Researcher: The target is a serine protease from Streptomycetaceae, with this sequence: MQNGKFLSGRTAPGEGWQNYPDRNGDGVYIDVDTSAGEFTDTPAYIAALTGDDRMWMTTGGNTVYAATPTGFRIYVRRVDRQPIDPEYAAKNGWHIAWIAAET

The starting minibinder is: SDDLNFELADTPQGNKAYNAARLIRQADPSLKVVKVEETKDKVKIEFDSGSRDVTLEVTHDAIEVEVEEKN

A model of the two together, with the target as the first chain:
Amino acid sequence: MQNGKFLSGRTAPGEGWQNYPDRNGDGVYIDVDTSAGEFTDTPAYIAALTGDDRMWMTTGGNTVYAATPTGFRIYVRRVDRQPIDPEYAAKNGWHIAWIAAET
Amino acid sequence: SDDLNFELADTPQGNKAYNAARLIRQADPSLKVVKVEETKDKVKIEFDSGSRDVTLEVTHDAIEVEVEEKN
């Protein structure tokens, strides 16, 4: 039995965010590439939204969607339903810090 | 057990570090915590299994793991 494989990373501050229109307030998403880990099965991911400002007003970045051996997606929206877009994420330096572990 | 034999502050940083440490132990149950450092700016946790050293470091903007395989 082989010991588990680990990878950690972070996206570049303010980069990679995409617009996600929604009736409860427009948000953003980011697709995180984890292919450098060369995982053979989908690893467990833990992720966090970080940046310079405004993270507390959001739904956070710890809910992992669409996990595969090569990546995952994070959606972010403001809880007060005011819209955000990729420029809002860029202005606030938002990025995703994450760890992956193959179990 | 999931008891890691150390205390971390009940803050977002401490909670992220604790959860990441549990994930690391799940991935390699032979790893034991041998050092914990918590400051206002970071949490650093070192693990040892005899066959590998693992270092977890959590800061405001990063969750980082480093693995060193041993002979």

Modeller: All structures and binding effects here are inferred by computation, not observed in experiments.

Researcher: The binder's loop residue D61 forms a salt bridge with target R10 and a backbone hydrogen bond to H95. What verdict would you give D to N at position 61?

Modeller: Unfavourable; predicted binding goes down, and no reliable pose emerges. Asparagine keeps the shape but drops the charge, so pairing with R10 probably matters.

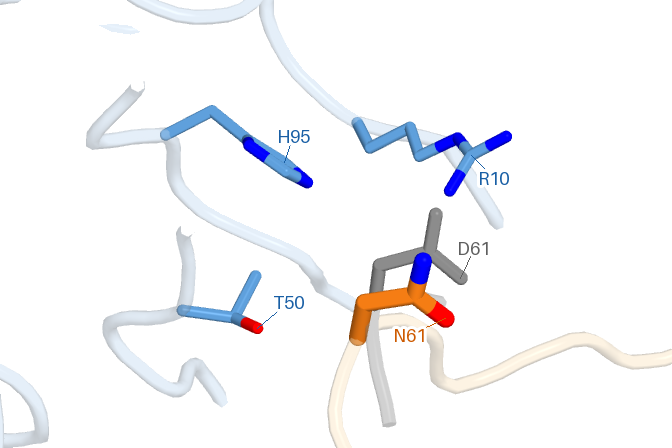
D to N at position 61, with the old side chain gray, the new one orange, and target R10, T50 and H95 blue. Each close-up shows one of several predicted models, with close polar atoms joined by dashes; the text follows the consensus of the predictions, so the two can differ.

Researcher: Next door, binder H60 hydrogen-bonds to target T50 and the backbone of G51. What's the verdict on H to T at position 60?

Modeller: Unfavourable, with weaker predicted binding. The binder's placement becomes uncertain; threonine may be too short to stand in for histidine.

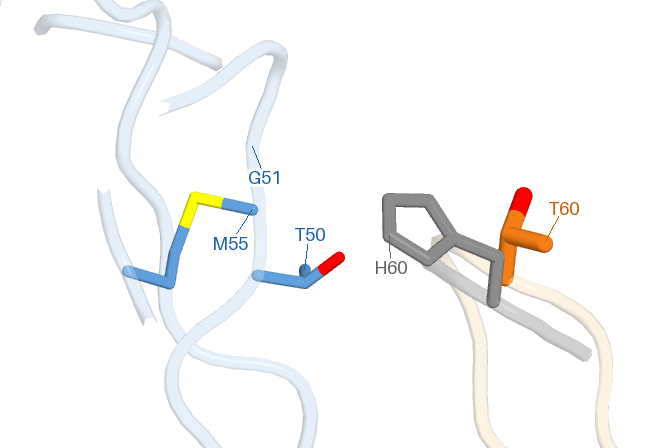
H to T at position 60, with target T50, G51 and M55.

Researcher: L23, on the binder's first helix, rests against target A44, I46 and A101, while A62, on its fourth strand, grazes target R10 and A97. Is binding better with L to V at position 23 plus A to G at position 62?

Modeller: No, it is predicted to be far worse, with no dependable pose. Valine may fall short of the hydrophobic patch, and glycine may loosen the strand, but their effects can't be separated.

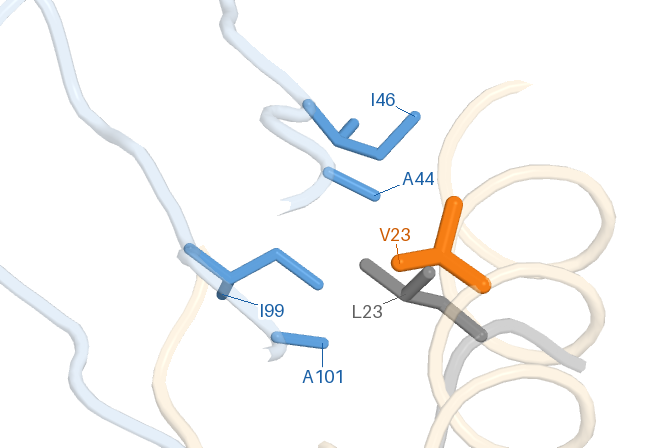
L to V at position 23, with target A44, I46, I99 and A101.

Researcher: A20, on the same helix, lightly brushes target I46 and I99. Does A to Y at position 20 make binding tighter or looser?

Modeller: Much looser, by prediction. No convincing complex forms, which suggests there is too little room for an aromatic ring.

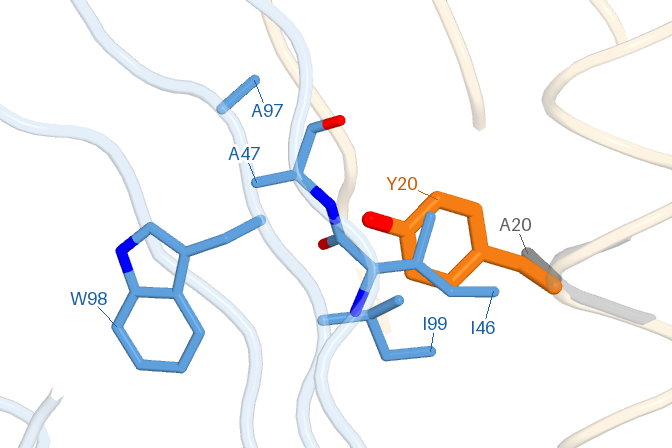
A to Y at position 20, overlaid on the earlier pose, with target I46, A47, A97, W98 and I99.

Researcher: The binder's helix residue K16 just reaches target A48. Would you expect K to V at position 16 to help?

Modeller: Yes, it is expected to help, and this replaces the start as the best design so far. Valine makes no lasting target contact, and binder H60 loses its bond to target G51, so the contacts don't explain the gain.

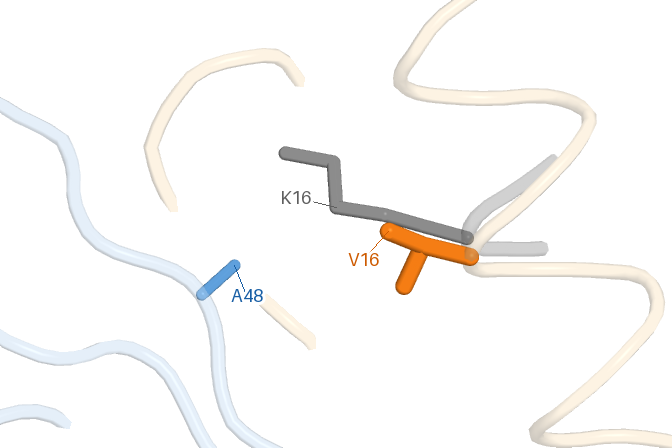
K to V at position 16, with target A48.

Researcher: V67, on the binder's fourth strand, leans on target F6. How would you judge adding V to L at position 67?

Modeller: Unfavourably; computed binding goes down. Leucine finds no stable contact, and binder V65 also loses touch with F6. The longer side chain may disturb the strand's fit around that ring.

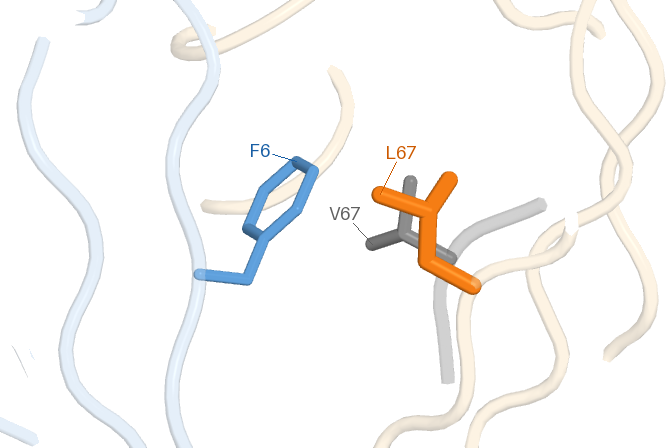
V to L at position 67, with target F6.

Researcher: On that strand, A62 skims target A97, and E64 skims target S8. What's the verdict on A to E at position 62 with E to K at position 64?

Modeller: Favourable: predicted binding improves, and both swaps are carried forward. E62 lightly touches target R10 and A97, while K64 still only skims S8. Glutamate may be attracted to the positive R10, but neither swap can be credited alone.

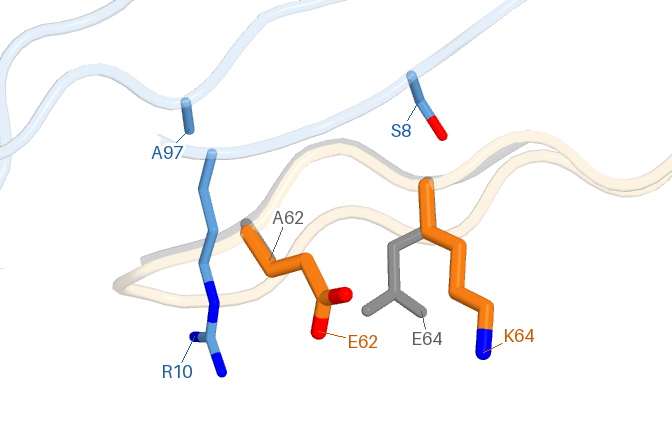
A to E at position 62 and E to K at position 64, with target S8, R10 and A97.

Researcher: Binder A20 now sits against target I99. Does the design bind better with A to S at position 20?

Modeller: No, about the same in the predictions, so alanine stays. Serine keeps the I99 contact, probably because it is small enough for the same space.

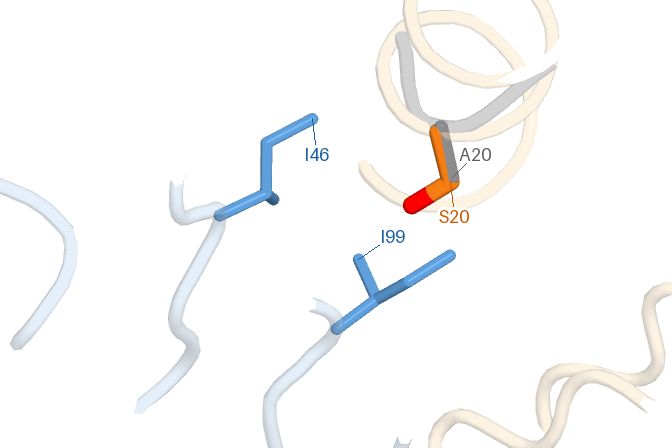
A to S at position 20, with target I46 and I99.

Researcher: The binder's strand residue V65 nestles against target F6, L7, S8 and I99, with a backbone hydrogen bond to S8. Does V to F at position 65 bind more tightly or more loosely than the best design so far?

Modeller: Far more loosely, as modelled, and without a trustworthy pose. The ring probably overfills a snug site and pushes the strand away.

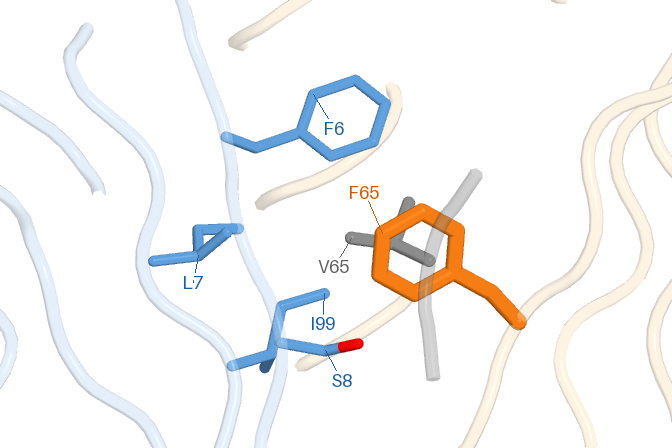
V to F at position 65, with target F6, L7, S8 and I99.

Researcher: Binder A20 contacts target I99, and binder E62 grazes target R10 and A97. Would you expect A to Q at position 20 with E to R at position 62 to help?

Modeller: No, the pair is expected to hinder engagement severely, and the pose is unresolved. Glutamine may crowd position 20, as tyrosine seems to, and arginine may repel R10. Either could be responsible.

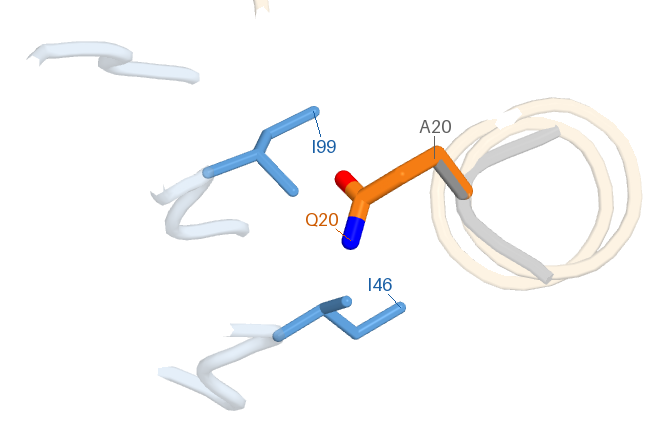
A to Q at position 20, overlaid on the earlier pose, with target I46 and I99.

Researcher: R52, on the binder's third strand, hydrogen-bonds to the backbone of target N3 and G4. Binder H60 currently bonds to target T50 and G51. What verdict would you give R to Y at position 52 plus H to Y at position 60?

Modeller: Unfavourable; modelled binding drops. Y52 loses arginine's bonds and merely brushes target F6, while Y60 keeps only the backbone bond to T50. Binder A27 also loses its backbone bond to G4. The missing hydrogen bonds are a plausible cause, though each swap's share is unclear.

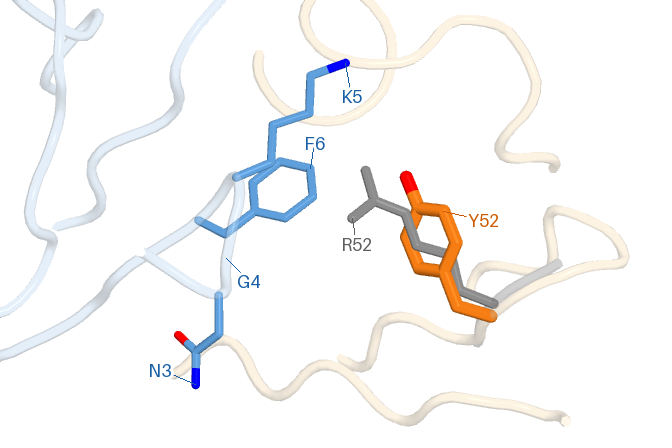
R to Y at position 52, with target N3, G4, K5 and F6.

Researcher: The binder's helix residue I24 lies against target F6 and I99. What's the verdict on I to F at position 24?

Modeller: Unfavourable, with much weaker predicted binding. Phenylalanine keeps both partners, and binder R52 and V54 gain contact with F6. But binder A27 loses its bond to target G4, and binder I63 and V65 part from target W98 and I99, respectively. The extra bulk seems to pry the surrounding interface apart.

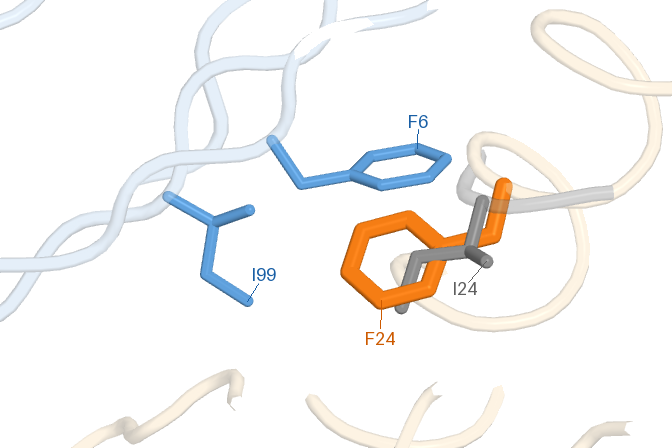
I to F at position 24, with target F6 and I99.

Researcher: Binder L23 covers target A44, I46 and A101. Is binding better with L to K at position 23?

Modeller: No, it is computed to be far worse, with no settled pose. Lysine probably pays heavily for burying its charge on a nonpolar patch.

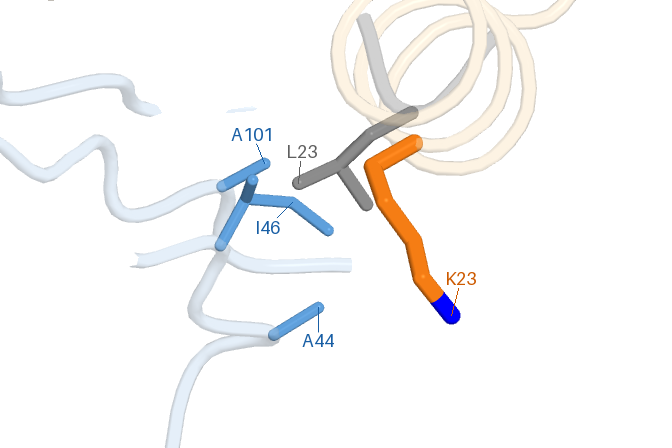
L to K at position 23, with target A44, I46 and A101.

Researcher: With binder L23 on that patch and D61 paired with target R10 and H95, does L to Y at position 23 plus D to I at position 61 tighten or loosen binding?

Modeller: It loosens predicted binding greatly, leaving no credible pose. Tyrosine may be too bulky, and isoleucine cannot form the salt bridge. Both ideas fit the earlier designs, but this one isolates neither.

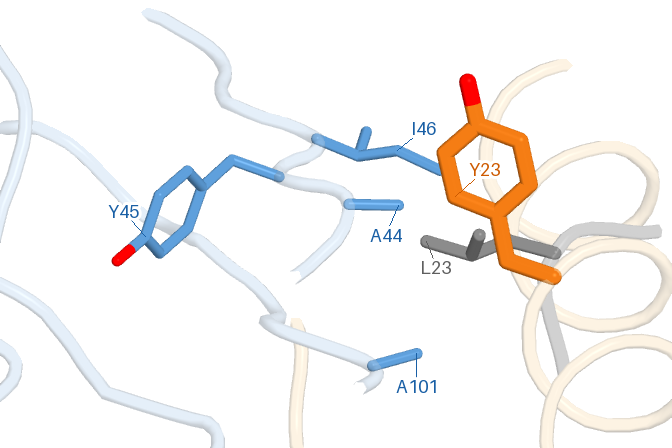
L to Y at position 23, with target A44, Y45, I46 and A101.

Researcher: Q26, on the binder's helix, has no consistent target contact. Would you expect Q to N at position 26 to help engagement?

Modeller: Yes, it is predicted to help, giving a new best design so far. Asparagine makes no persistent contact either, but binder L23 now also reaches target Y45. The effect may be indirect, through a small shift in how the helix sits.

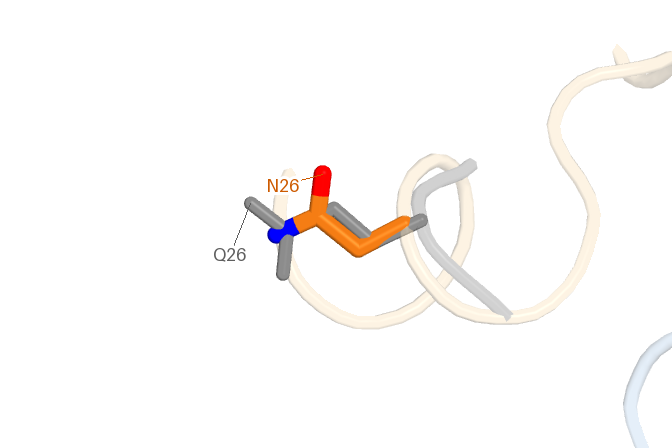
Q to N at position 26, with no target residue near enough to draw.

Researcher: Binder V65 still touches target F6, L7, S8 and I99, with its backbone bonded to S8. What verdict would you give V to N at position 65?

Modeller: Very unfavourable; predicted binding falls sharply, and the binder can't be placed reliably. Asparagine is polar and less suited to a strand. Taken with phenylalanine, it suggests this site needs something both compact and hydrophobic.

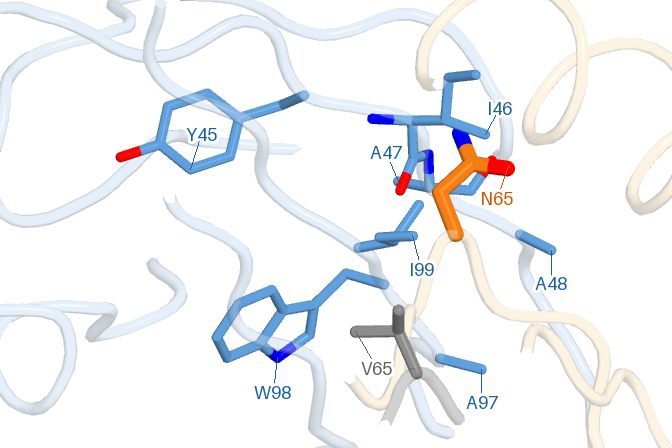
V to N at position 65, overlaid on the earlier pose, with target residues including I46, A97, W98 and I99.

Researcher: Which design ranks best overall?

Modeller: The one combining K to V at position 16, Q to N at position 26, A to E at position 62 and E to K at position 64. Its predicted binding is far better than the start's, and its interface is modelled with confidence.

Its sequence is: SDDLNFELADTPQGNVAYNAARLIRNADPSLKVVKVEETKDKVKIEFDSGSRDVTLEVTHDEIKVEVEEKN

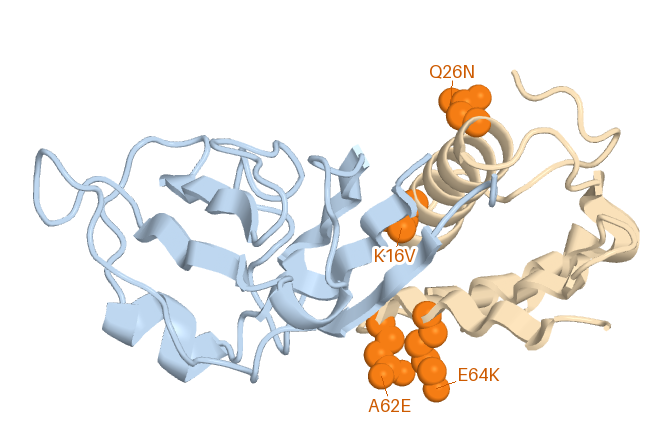
The whole final complex, with the target pale blue, the binder pale orange and side chains that differ from the start as orange spheres.

Researcher: What does this target want from a binder?

Modeller: The predictions favour closely fitted aliphatic side chains over the target's strands. From the binder's helix, L23 covers target A44, Y45, I46, I99 and A101, and I24 meets F6 and I99. From its fourth strand, I63 lies on target A97, W98 and I99, and V65 spans F6 to S8 and I99. Binder A27, L31 and V67 also gather around target F6.

Around that core, they favour keeping the polar links: backbone bonds from binder A27, V65 and H60 to target G4, S8 and T50, respectively, arginine at 52 reaching the target's N3 and G4 backbone, and an acid at 61, perhaps also 62, facing target R10.

Binder position 20 does best small, as alanine or serine. Valine at 16 and asparagine at 26 are favoured despite making no stable contact. The predictions argue against extra bulk at 20, 24, 65 or 67, lysine at 23, asparagine at 65, threonine at 60, and losing the charge at 61.